The target was the OCT domain of the GTPase Obg from Ureaplasma urealyticum serovar 10. The site spanned helices, strands and loops, including the end of the chain.

Target sequence: TPKNKELDKTIKIVKVDDHFFEVFGEYLKYWVHRIPLKTQDNLIRFNQKLQSINFNQQLLQAGAIAGDSIKIYDITLEFEE

Starting nanobody (VHH): EVQLVESGGGLVQPGGSLRLSCAASGFTSKIIRMGWFRQAPGQEREFVALIRISRGSTDYEDSAKGRFTISRDNAKNTVYLQMNSLKPEDTGVYFCAAVTFGFLLSDLWFYWGQGTQVTVSS

Here is the predicted structure of the unmutated complex.
């Protein structure tokens, strides 16, 4: 099959409240909906997608601290540095 | 091999104290949260306390507030549960649990110890 188009990996981070951020972006939207976060293997896979876009560094630059809630479409995670 | 090993359980009279320990070893990913659960015979495993490793913040079930304190050794992957003013209702097997990913703020816990027995009786 032909090679798939590259997804845009940019993200937009919105601070909603103290200790609560929302994150938007085509790449994360795609993977959030493809990787069911109910097994350890899939959590590892999803974390690798986050690492590939420097997710933690971008959230640190936006003012996130460990323990803050980060919403990515249908999921919410606890931020860890 | 990933392990959580509990210790410090035992038999104690009502009003007494116990200090439980949970030592984590073999983890290749950072532990972000650790906690304690208990299970009385014939009942479901129940949340007792948790500590978030980076922030140090804690949460407790209602009956533990003011009596139990969860804490962490700042140099090790070890957490403690100081249990004071123990009551017969606190009797059960106490399990250590851990999470290595910051996903989901819910009750998901991926790693469990084998448990340590706490018995509070006259």
């Amino acid at each position: 099959t032909p090679k798939n188009k590259e997804l845009d990996k940019t993200i937009k981070i919105v601070k909603v409240d103290d200790h609560f951020f929302e994150v938007f972006g085509e790449y994360l939207k795609y993977w959030v909906h493809r990787i069911p976060l109910k097994t350890q293997d899939n959590l590892i896979r999803f974390n690798q997608k986050l690492q590939s876009i420097n997710f933690n560094q971008q959230l640190l630059q936006a003012g996130a601290i460990a323990g803050d809630s980060i919403k990515i479409y249908d999921i919410t995670l606890e931020f860890e540095e | 091999e990933v392990q959580l090993v509990e210790s410090g359980g035992g038999l104690v009279q009502p009003g007494g104290s116990l200090r439980l320990s949970c030592a984590a070893s073999g983890f290749t990913s950072k532990i972000i949260r650790m906690g304690w659960f208990r299970q009385a015979p014939g009942q479901e495993r129940e949340f007792v306390a948790l500590i978030r490793i980076s922030r140090g913040s804690t949460d407790y079930e209602d009956s533990a507030k003011g009596r139990f304190t969860i804490s962490r050794d700042n140099a090790k992957n070890t957490v403690y549960l100081q249990m004071n003013s123990l009551k017969p209702e606190d009797t059960g097997v106490y399990f250590c649990a851990a999470v290595t990913f910051g996903f989901l703020l819910s009750d998901l816990w991926f790693y469990w110890g084998q448990g340590t027995q706490v018995t509070v009786s006259s």

Numbering is sequential along each chain. All structures and outcomes came from comparing computed models, not from measurement.

Round 1 made F101I/Y111H in CDR3. In silico, affinity stayed as poor as the start's. Neither design had a reliable binding pose, so contacts offered no explanation.

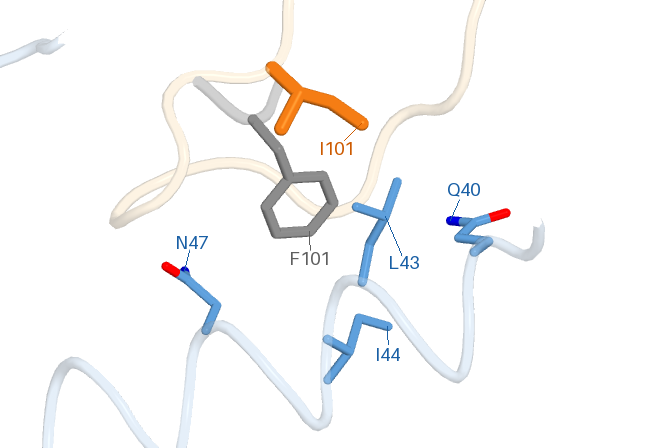
F101I is shown with the old side chain gray, the new one orange, and target Gln40, Leu43, Ile44 and Asn47 blue. Only one of the repeated predictions is pictured each time, with dashes for its possible hydrogen bonds; the text follows the consensus of the predictions, so the two can differ.

Round 2 tried F101L/G102P, which our calculations indicated was neutral toward complex formation. Removing an aromatic ring and stiffening CDR3 left the pose uncertain.

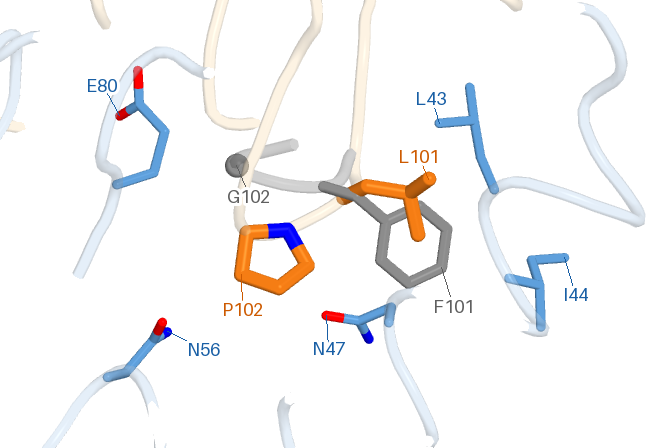
F101L/G102P is shown near target Ile44, Asn47 and Glu80, with the old binder laid onto the new pose.

In round 3, the predicted effect of R55L was neither stronger nor weaker binding. Trading a CDR2 charge for a hydrophobic group gave no dependable interface.

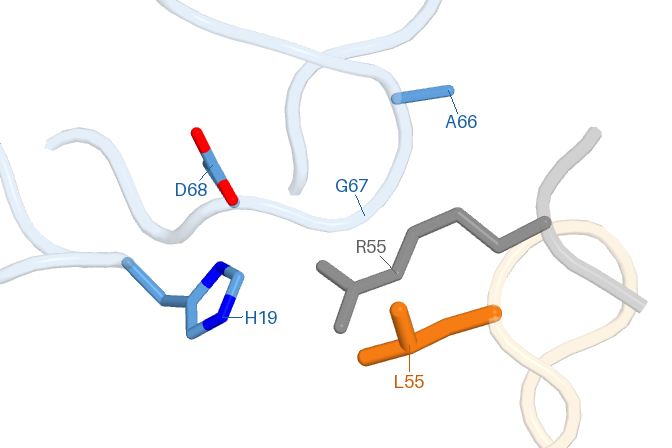
R55L is shown with target His19, Ala66, Gly67 and Asp68.

With K30H/F101H in round 4, modelled affinity stayed where it was. Histidines in CDR1 and CDR3 did not settle the binder's placement.

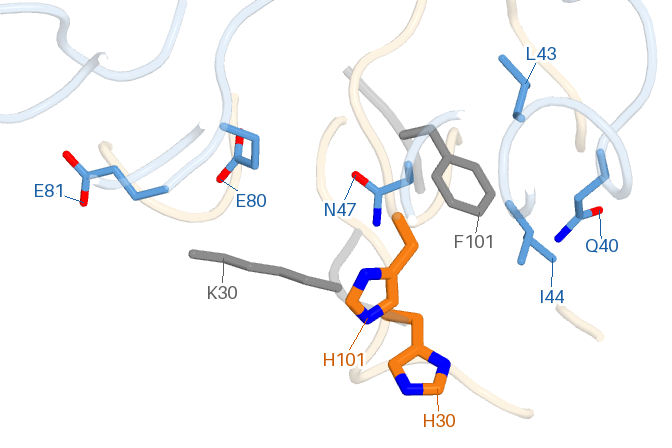
K30H/F101H is shown with target Ile44, Asn47, Glu80 and Glu81.

Carrying S54I/F103W in round 5, the binder was expected to attach as poorly as before. Larger hydrophobic groups in CDR2 and CDR3 left docking unresolved.

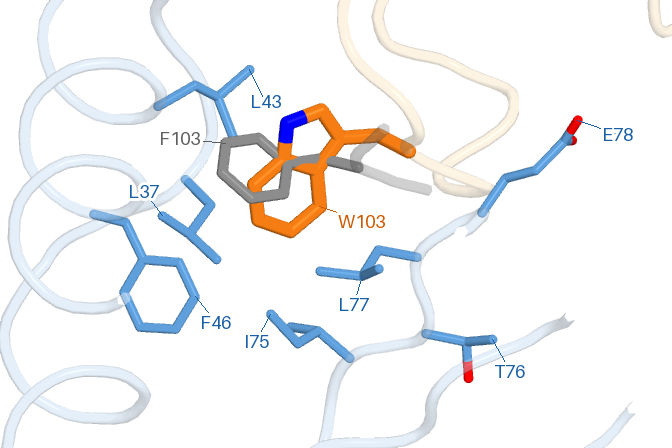
F103W is shown with target Leu37, Leu43, Phe46 and Leu77.

In round 6, the binder bearing I32K/F101V performed like the start in the predictions. An added CDR1 charge and a smaller CDR3 side chain gave no trustworthy pose, and the start remained the incumbent.

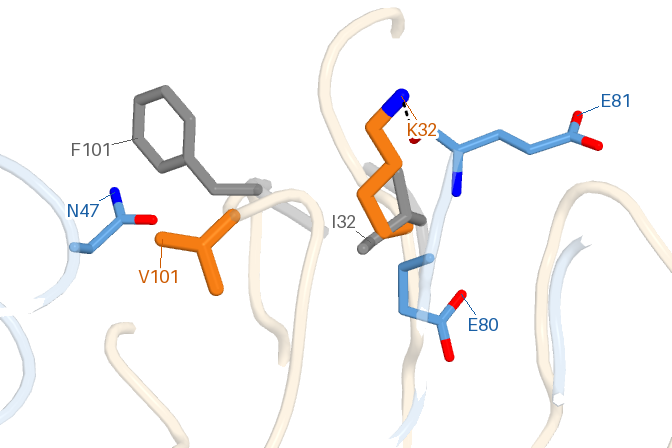
I32K/F101V is shown near target Asn47, Glu80 and Glu81, with the old binder laid onto the new pose.

Round 7 made L104V/L105P in CDR3. In silico, affinity improved, and this variant became the incumbent. A defined pose emerged: binder Val104 touched target Leu43 and formed a backbone-to-backbone hydrogen bond with the strand residue Glu78, while binder Pro105 rested on target Leu37, Leu43 and Leu77. Valine favors an extended backbone and proline restricts rotation, so together they may have shaped the loop to fit the strand.

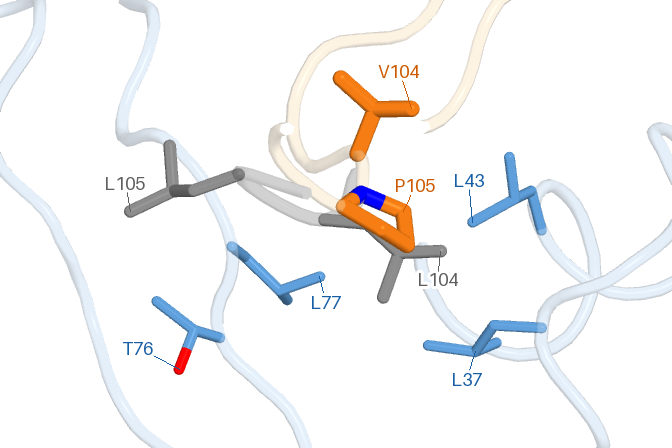
L104V/L105P is shown near target Leu37, Leu43 and Leu77, with the old binder laid onto the new pose.

Round 8 tried I32K/G102P. Our calculations indicated that it strongly favored complex formation, and both swaps were kept. In CDR1, Ile32 had lain against target Glu80; Lys32 reached Glu81 too, bringing positive charge to an acidic patch. Binder Gly102 had only grazed the target, whereas Pro102 made a backbone hydrogen bond with target Glu80. Binder Arg33 gained a salt bridge to that glutamate, though Ser54 lost its hydrogen bond there.

Neither swap could be credited alone. Both had appeared earlier, with other partners, to no benefit, which suggested that they depended on the loop established in round 7.

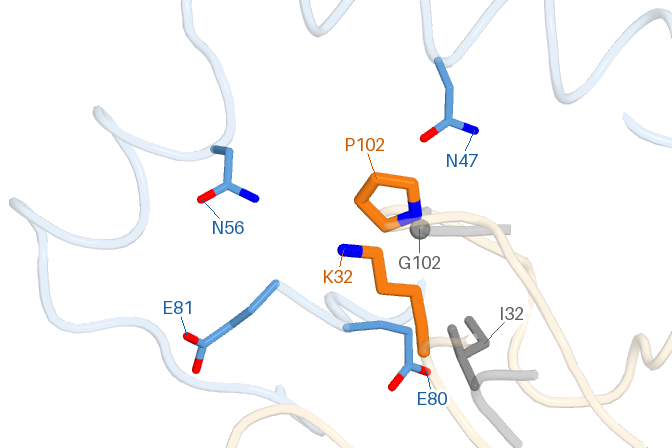
I32K/G102P is shown with target Asn47, Asn56, Glu80 and Glu81.

In round 9, the predicted effect of S57T/F101L was slightly stronger binding, and the pair was carried forward. In CDR2, Ser57 had brushed target Ala66, while Thr57 made no lasting contact. Binder Leu101 kept the phenylalanine's contacts with Leu43, Ile44 and Asn47 on the target helix but gave up Gln40. A smaller side chain may have fitted this surface more easily, although the pair left that unproven.

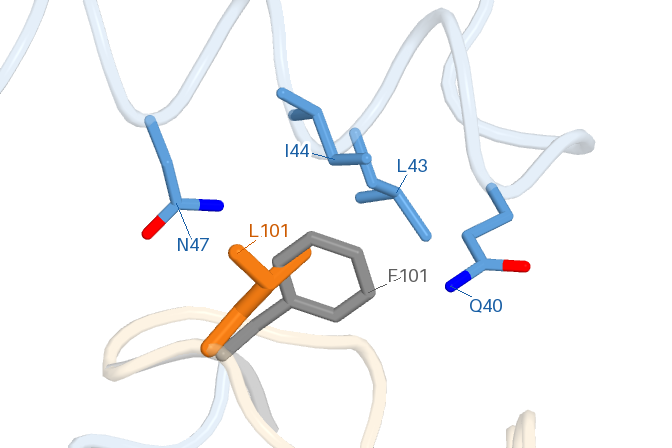
F101L is shown with target Gln40, Leu43, Ile44 and Asn47.

With L101V in round 10, modelled affinity rose, giving a new incumbent. Binder Val101 retained target Ile44 and Asn47 but no longer reached Leu43. Meanwhile, binder Pro102 gained contact with target Glu81, and binder Leu108 with target Lys38. This lone swap isolated the benefit: compact, beta-branched valine probably let neighboring residues settle closer. Its failure to help in round 6 again pointed to the importance of the surrounding loop.

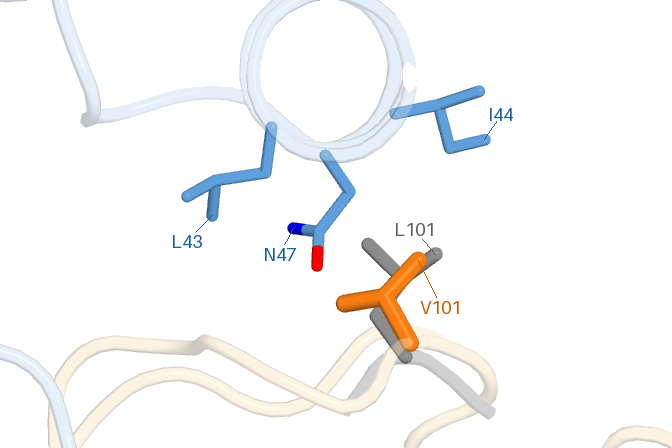
L101V is shown with target Leu43, Ile44 and Asn47.

Carrying R33K/P102Y in round 11, the binder was expected to attach less firmly, and the pair was dropped. In CDR1, Lys33 preserved arginine's salt bridges to target Glu78 and Glu80. Binder Tyr102 kept the backbone bond and added contacts with target Asn47 and Gln51. However, binder Lys32 lost target Glu81, and binder Leu108 lost target Lys38. Giving up proline's rigidity or arginine's broad charged group may have outweighed the additions.

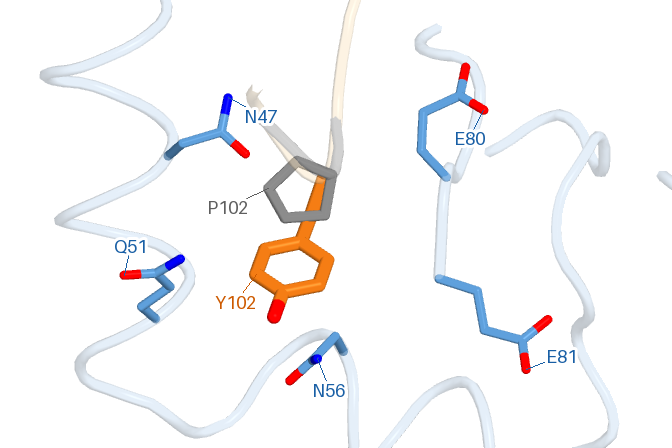
P102Y is shown with target Asn47, Gln51, Glu80 and Glu81.

In round 12, the binder bearing P105M was predicted to perform much like the incumbent, so proline stayed. Methionine kept target Leu43 and Leu77 and also reached Leu37, while binder Leu108 lost target Lys38. This leucine patch apparently accepted either nonpolar side chain.

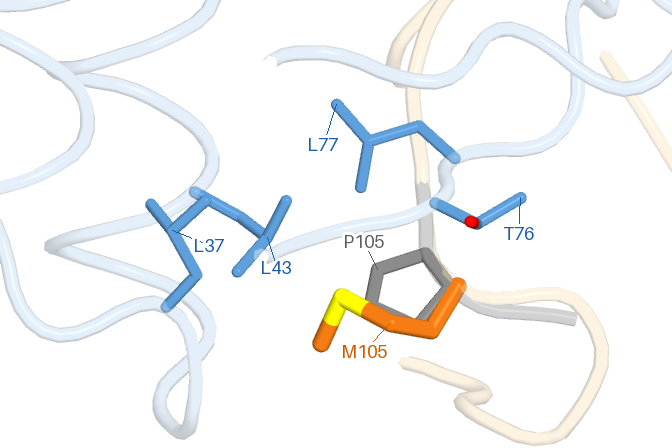
P105M is shown with target Leu37, Leu43 and Leu77.

Round 13 made P102K/S106Y in CDR3. In silico, affinity declined, and the incumbent stood. Binder Lys102 retained proline's contacts and added target Asn47 and Asn56, while binder Tyr106 lay against target Glu78 as serine had. Elsewhere, binder Arg52 lost its salt bridge to target Glu80, and binder Asp59 approached the like-charged target Glu78. A looser loop and poorer charge pairing were plausible causes.

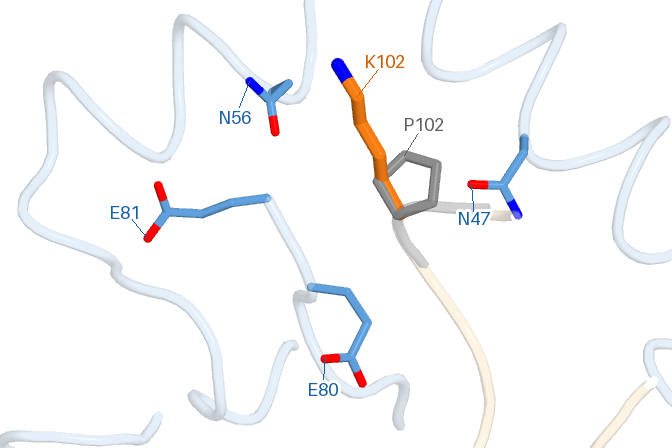
P102K is shown with target Asn47, Asn56, Glu80 and Glu81.

Round 14 tried R55G/L108Y, which our calculations indicated was roughly neutral toward complex formation; it was not kept. Removing binder Arg55 cost a salt bridge to target Glu81 and contact with Ile65. In CDR3, Tyr108 kept target Leu43, exchanged Lys38 for Thr39 and Gln40, and hydrogen-bonded to the Gln40 backbone. The losses and gains may have cancelled.

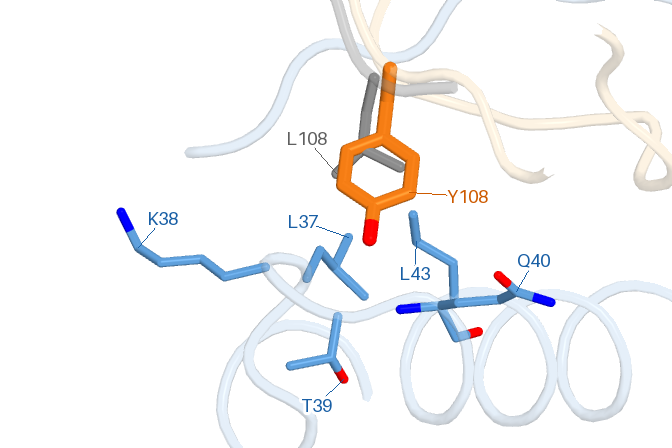
L108Y is shown with target Lys38, Thr39, Gln40 and Leu43.

In round 15, the predicted effect of S54Y/P105Y was weaker binding, so both swaps were discarded. Binder Tyr54 touched target Glu81 as serine had, and binder Tyr105 added packing and a hydrogen bond at target Leu37. Yet binder Lys32, Arg55 and Pro102 lost their respective contacts with target Glu80, Ile65 and Glu81. One or both bulky rings may have shifted the binder.

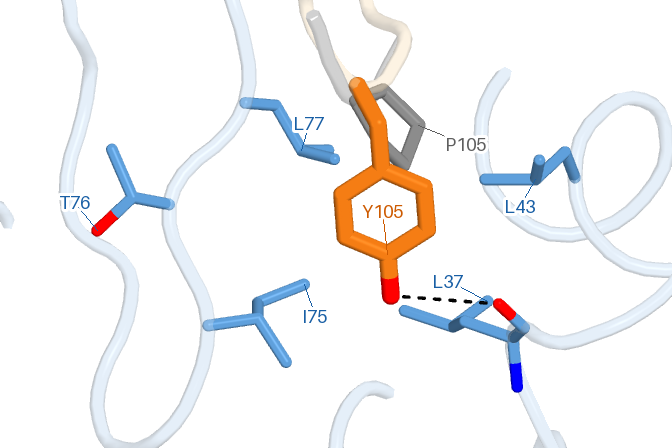
P105Y is shown with target Leu37, Leu43 and Leu77.

With S54K/F110D in round 16, modelled affinity fell sharply, and the incumbent remained. Binder Lys54 gained a salt bridge to target Glu81, but binder Lys32 lost contact there, and binder Arg52 left target Ala66 and Gly67. In CDR3, Asp110 still lay against target Gln40 and Leu43, adding a backbone hydrogen bond to Gln40. Replacing an aromatic ring with a charge beside leucine probably carried a desolvation cost, although neither swap was tested alone.

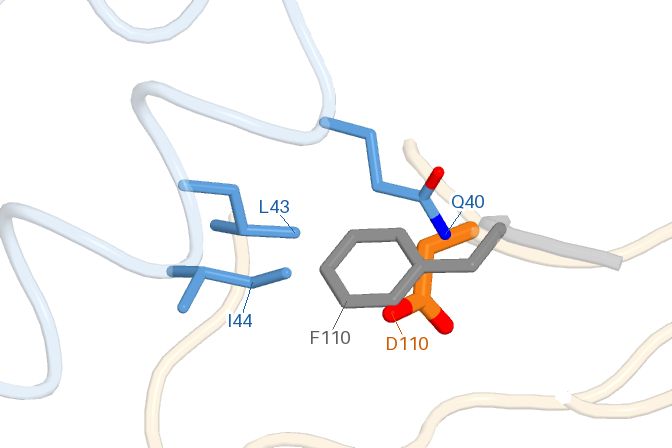
F110D is shown with target Gln40, Leu43 and Ile44.

Carrying V104N/F110N in round 17, the binder was expected to attach less firmly, and the pair was rejected. Binder Asn104 preserved the backbone bond to target Glu78, but Asn110 scarcely reached target Gln40 and Leu43, which phenylalanine had covered. Binder Val101 also lost target Ile44. Reduced hydrophobic packing would fit both polar replacements at position 110, though asparagine at 104 may also have suited the extended backbone less well.

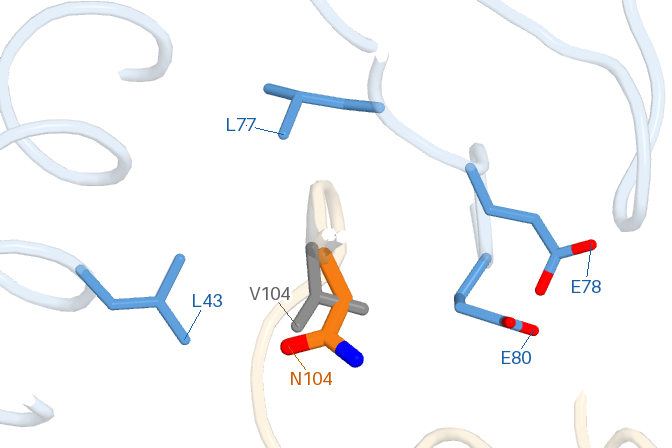
V104N is shown with target Leu43, Leu77, Glu78 and Glu80.

The best design was that of round 10. It differed from the start by I32K/S57T/F101V/G102P/L104V/L105P and was predicted to bind far better, with a confidently modelled interface.

Final sequence: EVQLVESGGGLVQPGGSLRLSCAASGFTSKIKRMGWFRQAPGQEREFVALIRISRGTTDYEDSAKGRFTISRDNAKNTVYLQMNSLKPEDTGVYFCAAVTVPFVPSDLWFYWGQGTQVTVSS

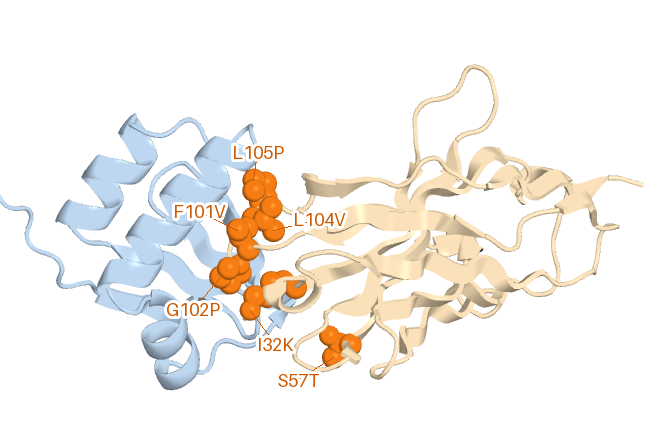
The final complex is shown with the target pale blue, the binder pale orange and the side chains changed from the start as orange spheres.

The predictions favored a CDR3 that paired its backbone with target Glu78 and Glu80, using valine at 104 and proline at 102. Alongside, they favored compact valine at 101 against the helix and a nonpolar residue, proline or methionine, at 105 on the leucine patch. Binder Phe103 lay among target Leu50, Phe55, Leu59, Leu77 and Phe79, while binder Leu108 and Phe110 covered target Leu43, and binder Tyr111 hydrogen-bonded to target Gln40. Positive side chains at binder positions 32, 33, 52 and 55 complemented the target's acidic end.

On the evidence of paired swaps, the predictions argued against replacing binder Pro102, making position 110 polar or charged, and placing bulky rings at both 54 and 105. They favored preserving the fit of the whole interface over adding contacts at one position.